Designing a minibinder against 3-hydroxyacyl-CoA dehydrogenase

Our target is a protein annotated as a 3-hydroxyacyl-CoA dehydrogenase from an Actinomycetota bacterium, possibly just one domain of it. The site is mostly a face of beta strands, bordered by loops and a helix. Nothing here is measured: every structure and every effect on binding is a computational prediction.

Here is the target: MQRDIFQEDFEDFENLPDATEQLKFIAPAVVEVLAGVRTVEQLSPMLSENIYLKLRDRAARAAKSRADSGSRIERPNLVVRNLHQESNKPGVIQSVVLLSSSIRTRAVAIRLESRNRRWLATAVSIL

And here is our 65-residue starting binder: MDDDDWPEDAAALTFLDDDELAARLRRLAARLRAIGDPTSPEDEQEYMRLSMQVMNVLAELERRR

Here is the predicted structure of the unmutated complex.
Amino acid sequence: MQRDIFQEDFEDFENLPDATEQLKFIAPAVVEVLAGVRTVEQLSPMLSENIYLKLRDRAARAAKSRADSGSRIERPNLVVRNLHQESNKPGVIQSVVLLSSSIRTRAVAIRLESRNRRWLATAVSIL
Amino acid sequence: MDDDDWPEDAAALTFLDDDELAARLRRLAARLRAIGDPTSPEDEQEYMRLSMQVMNVLAELERRR
Repeated sequence: MQRDIFQEDFEDFENLPDATEQLKFIAPAVVEVLAGVRTVEQLSPMLSENIYLKLRDRAARAAKSRADSGSRIERPNLVVRNLHQESNKPGVIQSVVLLSSSIRTRAVAIRLESRNRRWLATAVSIL
Repeated sequence: MDDDDWPEDAAALTFLDDDELAARLRRLAARLRAIGDPTSPEDEQEYMRLSMQVMNVLAELERRR
């Protein structure tokens, strides 16, 4: 049975992706971009232009550093160990994703802002 | 000192000058290094709290450029 538009009431959009699910994707993906096993273009729909450009430039510098030192590209086996998120105001999420691998723990802090019914990362800090 | 030794939202950071923000970033980095690889729930919570503060400081410095 098809329901009418009354059920939506235009106050909330169920098509907005779950922010937690998106954070669990972005955080390891950013580390993979820096490691050289993921292209930044795969993330660009989820990044503000400023963050995309910064990540692209960082990935290019990381790739040059690996080439200069003769290091090979290796896929990090990242596991989301923990995640914290909070919203200070509607449409803004501050978060940290804790990633572990065989080498060490890394934290990726991410700010998401709602734009056109999607979450965009407008700040990313890889620690 | 424990409740609020670090401003937690970005609005509070706007009252600090660039030298104070840089000093705070160094102290945050030192505290993260002191924890190292967090293995207890308490260390994980602190590591994550500090990491979010690092992002907030860096974002405020970027806003000023």

The binder lays its third helix across the strands, and a loop reaches the target's Arg81 and Thr105. Every edit is to the binder, and each design is made from and compared with the best so far, which we call the parent.

Design 1. Carrying leucine 58 to isoleucine, the binder is predicted to bind better than the parent. Leu58, in the third helix, only grazes the target's Ser125. Ile58 grazes that and the target's Lys54, which hardly explains the gain. We keep the edit.

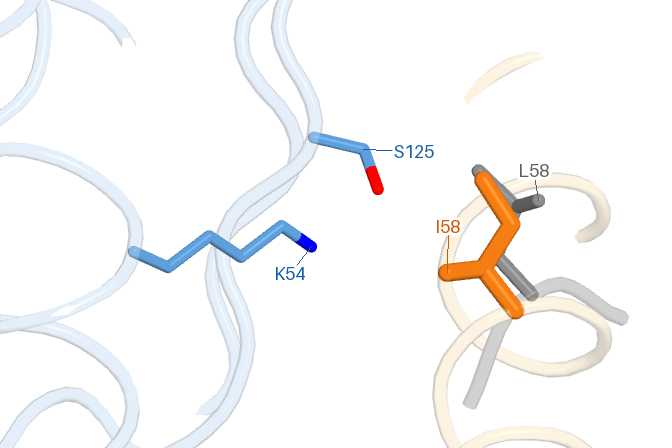
Leucine 58 to isoleucine beside the target's Lys54 and Ser125, with the old side chain gray, the new one orange and target residues blue. Throughout, dashed lines are the polar contacts of just the one model drawn; some don't hold up in repeat predictions, and the text doesn't count them.

Design 2. The methionine 55 to asparagine variant binds much less tightly in the model. From the third helix, Met55 lies against the target's Ala109, Ile110, Arg111, Ala123 and Ser125. The shorter, polar Asn55 hydrogen-bonds to Ser125 but leaves Ile110 and Arg111. In this parent, the new bonds apparently cannot repay the lost packing.

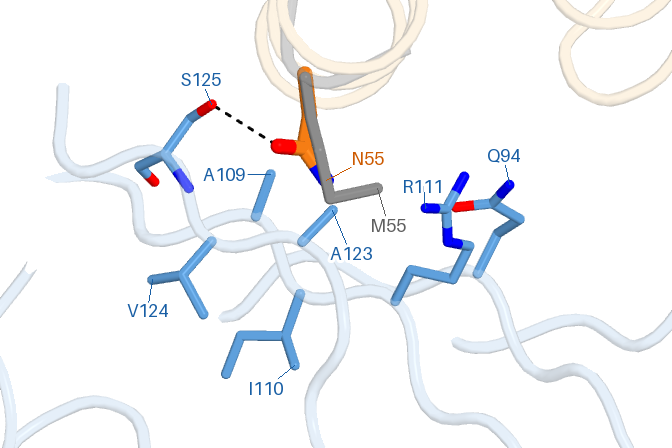
Methionine 55 to asparagine, with the target's Ala109 to Arg111 and Ala123 to Ser125.

Design 3. Now proline 7 to leucine with alanine 10 to isoleucine: a better binder, by prediction. Both sit in the first helix. Pro7 has no lasting contact, whereas Leu7 meets the target's Glu86 and Asn88 and makes a backbone hydrogen bond to Glu86. Ala10 brushes the target's Arg111; Ile10 rests on its Gln94. Larger nonpolar groups may help this helix engage, but we cannot divide the credit. Both edits go forward.

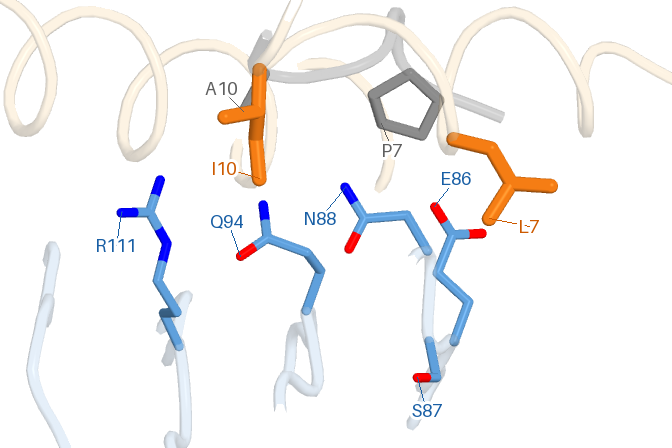
Proline 7 to leucine and alanine 10 to isoleucine near the target's Glu86, Asn88, Gln94 and Arg111, with the old binder laid onto the new pose.

Design 4. The methionine 52 to phenylalanine variant is expected to lose a great deal of affinity. Both side chains reach the target's Glu86, Gln94 and Ser95 from the third helix. But the binder's Ser51, Met55 and Asn56 each lose a contact, and its Asp3 approaches the like-charged Glu86. Perhaps the rigid ring unsettles a helix that flexible methionine lets lie flat.

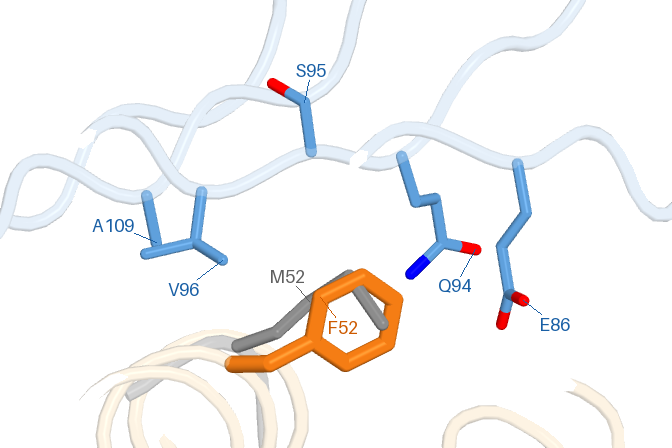
Methionine 52 to phenylalanine, with the target's Glu86, Gln94, Ser95 and Val96.

Design 5. With isoleucine 10 to valine and valine 54 to isoleucine, the binder is modelled to bind like the parent. The smaller Val10 only skims the target's Gln94 and Arg111, while position 54, in the third helix, stays against the target's Leu127. Small gains and losses may cancel, and we keep neither edit.

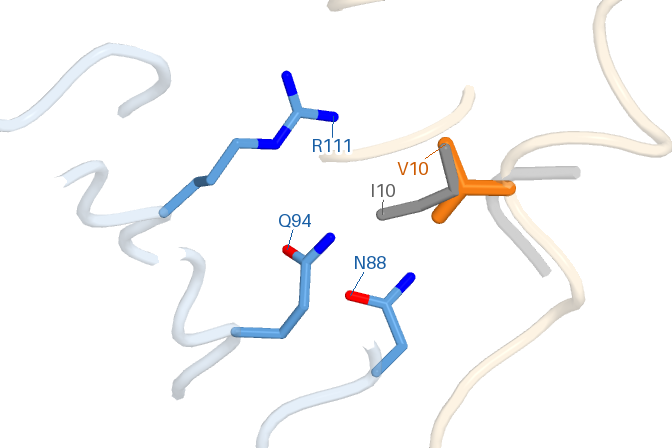
Isoleucine 10 to valine near the target's Asn88, Gln94 and Arg111.

Design 6. The isoleucine 58 to glutamate variant is predicted to bind more tightly. A glancing touch on the target's Ser125 becomes a hydrogen bond. The binder's Glu62 also settles against the target's Lys54, although its Trp6 leaves the target's His84. An acid plausibly suits this polar edge, with a hydroxyl and a positive charge nearby. This becomes the parent.

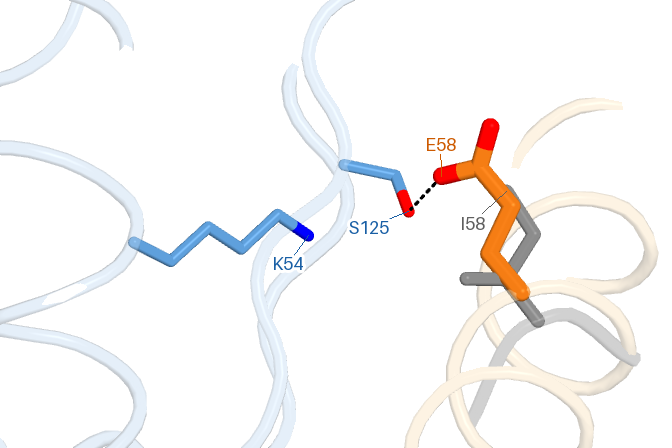
Isoleucine 58 to glutamate beside the target's Lys54 and Ser125.

Design 7. Methionine 1 to phenylalanine with methionine 55 to asparagine: likely on par with the parent, the calculation says. At the binder's tip, Phe1 gives up a faint contact with the target's Asn88. Asn55 again leaves the target's Ile110 and Arg111, but now hydrogen-bonds to the backbone of Val124 as well as to Ser125. The binder's Glu58 also forms a salt bridge with the target's Lys54. These polar contacts may offset the lost packing. The parent stays.

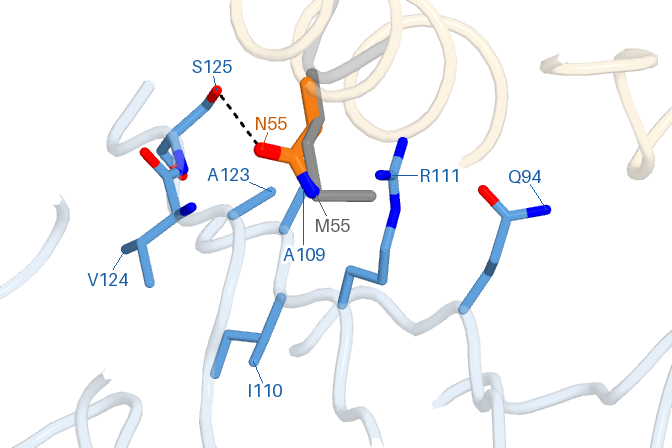
Methionine 55 to asparagine, with the target's Ala109, Ala123, Val124 and Ser125.

Design 8. The methionine 1 to phenylalanine variant, alone, is expected to keep the parent's affinity. This time the ring lies on the target's His84. A chain end is often mobile, which may be why the contact adds nothing. We leave it behind.

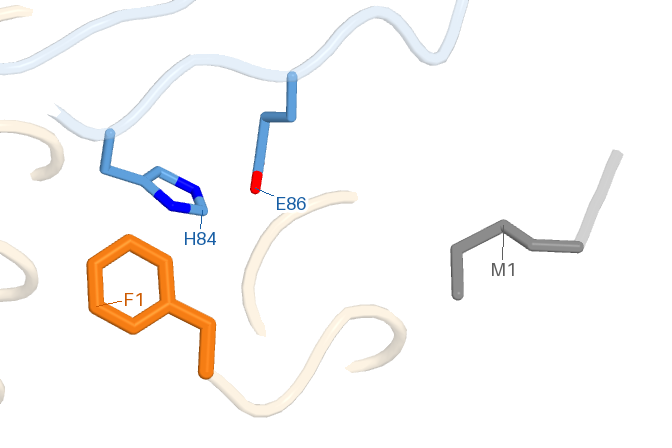
Methionine 1 to phenylalanine near the target's His84 and Glu86, with the old binder laid onto the new pose.

Design 9. Carrying methionine 55 to glutamine, the binder is predicted to bind far worse. Gln55 retains much of the packing and hydrogen-bonds to the backbone of the target's Ala109 and Ala123. Yet both it and the binder's Asn56 lose the target's Arg111. Burying an amide costs its bonds to water, and these replacements may not cover that cost.

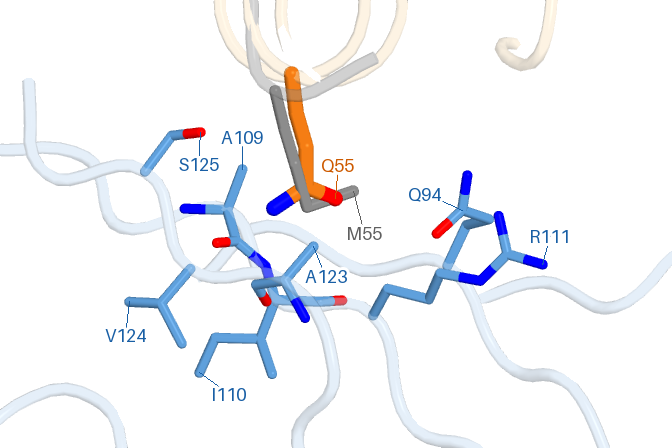
Methionine 55 to glutamine, with the target's Ala109, Ile110, Arg111 and Ala123.

Design 10. The valine 54 to isoleucine variant binds about as tightly as the parent in the model. Either side chain rests on the target's Leu127, so the extra carbon seems to have little to do. Val54 stays.

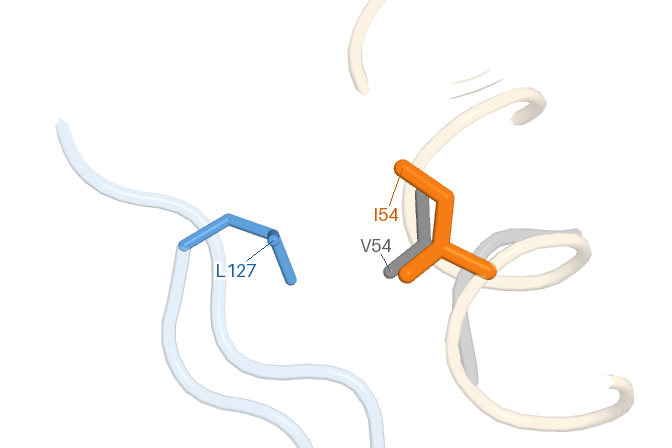
Valine 54 to isoleucine against the target's Leu127.

Design 11. Methionine 55 to asparagine, alone on this parent: predicted to be on par. So Phe1 is not needed for the tolerance in design 7. Asn55 again bonds to the target's Val124 and Ser125, and the Val124 bond is absent in design 2. That may account for the difference, though the two parents differ at positions 7, 10 and 58, and we cannot say which matters. We retain Met55.

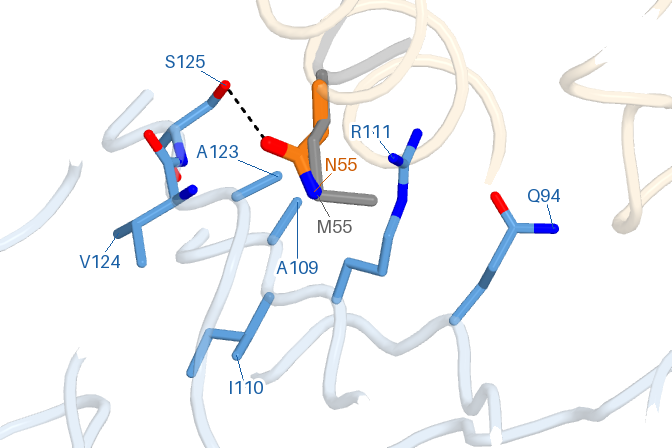
Methionine 55 to asparagine, with the target's Ala123, Val124 and Ser125.

Design 12. The variant with leucine 32 to arginine and proline 38 to valine is expected to lose affinity heavily. Arg32, in the second helix, brings a charged side chain against the target's nonpolar Leu127, which Leu32 only brushes. In the loop, Val38 loses proline's backbone hydrogen bond to the target's Arg81 and its packing on Thr105; the binder's Asp37 lets go of Thr105 too. Either edit, or both, could be responsible.

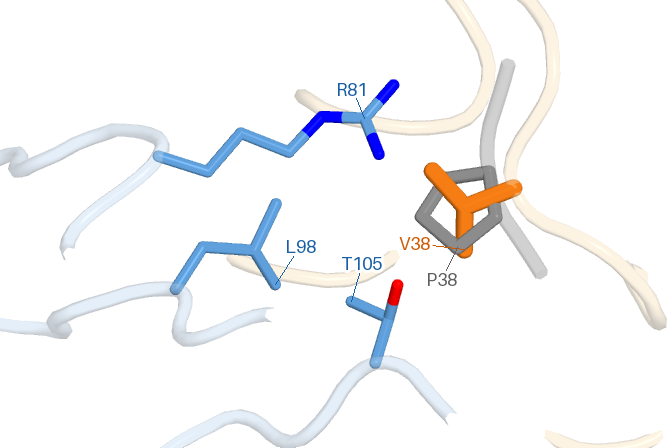
Proline 38 to valine near the target's Arg81, Leu98 and Thr105.

Design 13. With tyrosine 47 to phenylalanine, the binder is modelled to bind like the parent. Both rings reach from the third helix to the target's Leu98 and Ala107, suggesting that the hydroxyl is dispensable on this nonpolar patch. Tyr47 remains.

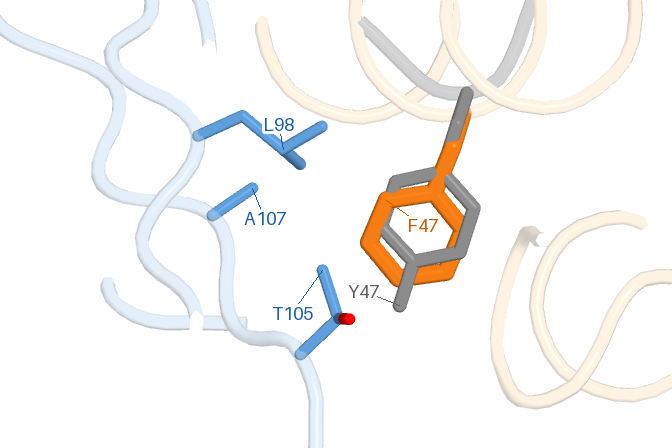
Tyrosine 47 to phenylalanine over the target's Leu98, Thr105 and Ala107.

Design 14. The methionine 55 to serine variant is predicted to bind far less tightly. Ser55 scarcely reaches the target's Ala109, Ala123 and Ser125, and the binder's Asn56 loses its hydrogen bonds to the target's Gln94 and Arg111. Serine seems too short to offer methionine's packing or asparagine's bonds.

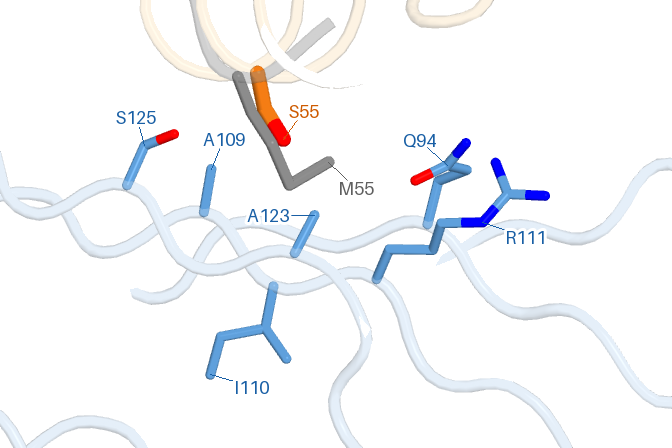
Methionine 55 to serine, with the target's Ala109, Ala123 and Ser125.

Design 15. Methionine 55 to tryptophan: a much poorer binder, by prediction. The ring keeps most of methionine's partners, trading the target's Ser125 for Gln94. But the binder's Met52, Val54 and Asn56 each lose a contact, so its bulk may be nudging the helix out of place.

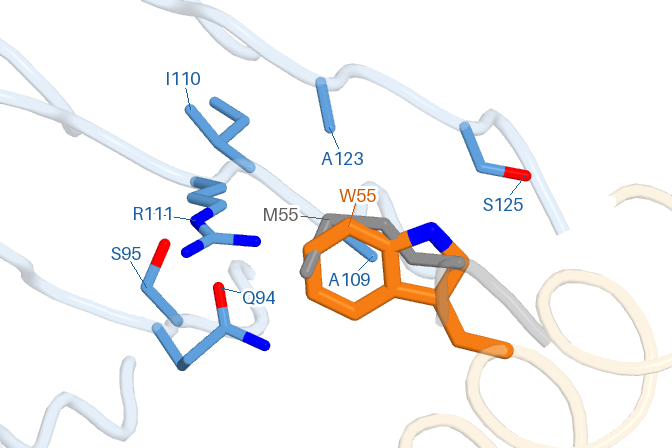
Methionine 55 to tryptophan, with the target's Gln94, Ala109, Arg111 and Ser125.

Design 16. The proline 38 to isoleucine variant is expected to hold its affinity. Ile38 still lies on the target's Thr105, though the backbone bond to Arg81 and the binder's Asp37 bond to Thr105 are gone. Those bonds therefore look expendable, which points to the lost packing or to Arg32 in design 12. We keep proline.

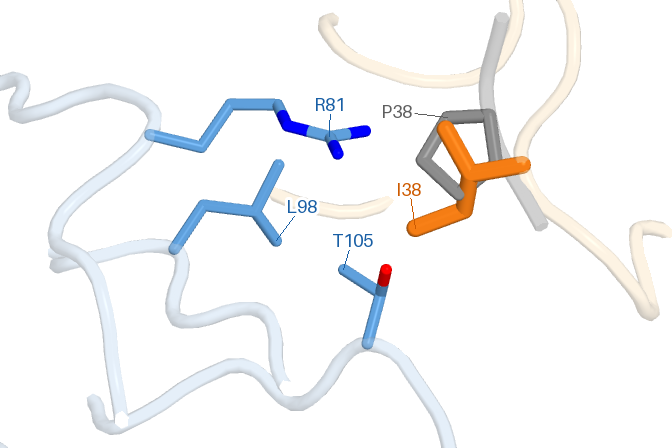
Proline 38 to isoleucine near the target's Arg81, Leu98 and Thr105.

Design 17. Carrying asparagine 56 to aspartate, the binder is predicted to bind like the parent. This third-helix position keeps its hydrogen bond to the target's Gln94, and its bond to Arg111 becomes a salt bridge. The added attraction may only repay the cost of drawing a charge out of water. Asn56 stays.

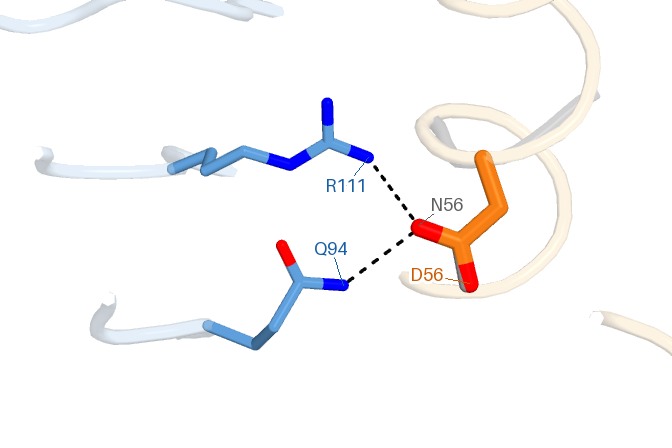
Asparagine 56 to aspartate beside the target's Gln94 and Arg111.

Our overall best is design 6, carrying proline 7 to leucine, alanine 10 to isoleucine and leucine 58 to glutamate. It is predicted to bind far better than the start, with a confidently modelled interface.

Here is its sequence: MDDDDWLEDIAALTFLDDDELAARLRRLAARLRAIGDPTSPEDEQEYMRLSMQVMNVEAELERRR

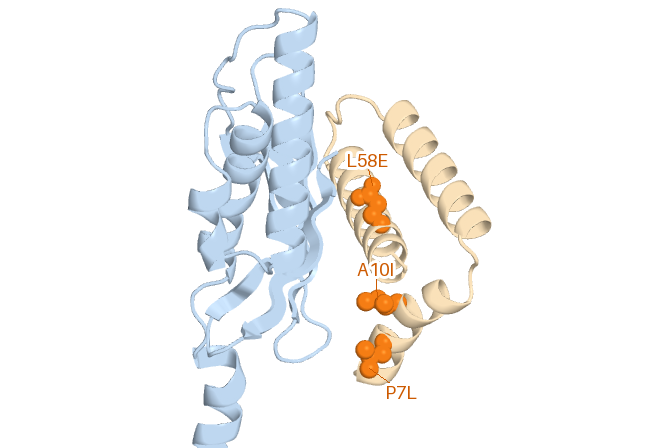
The final complex, with the target pale blue, the binder pale orange and the side chains that differ from the start as orange spheres.

So what does this target want? The predictions favor a helix with a nonpolar face across the strands. The binder's Met48, never edited, covers the target's Val96 and Leu98, and flexible methionines suit positions 52 and 55. Position 47 takes either tyrosine or phenylalanine, and position 54 valine or isoleucine.

Around that core, they favor polar partners: glutamate at 58 for the target's Ser125, and asparagine or aspartate at 56 for its Gln94 and Arg111. The binder's Asp37 and Glu44 pair with the target's Arg81, and its Glu62 with Lys54, though no design tests these. Proline or isoleucine serves at 38. Leu7 and Ile10 are favored together, although in the final model it is the binder's Trp6 that makes the first helix's steady contacts.

The predictions argue against phenylalanine at 52, against serine, glutamine or tryptophan at 55, and against combining Arg32 with Val38. Asparagine at 55 only breaks even, and only in the later parent, where it bonds to the backbone of the target's Val124.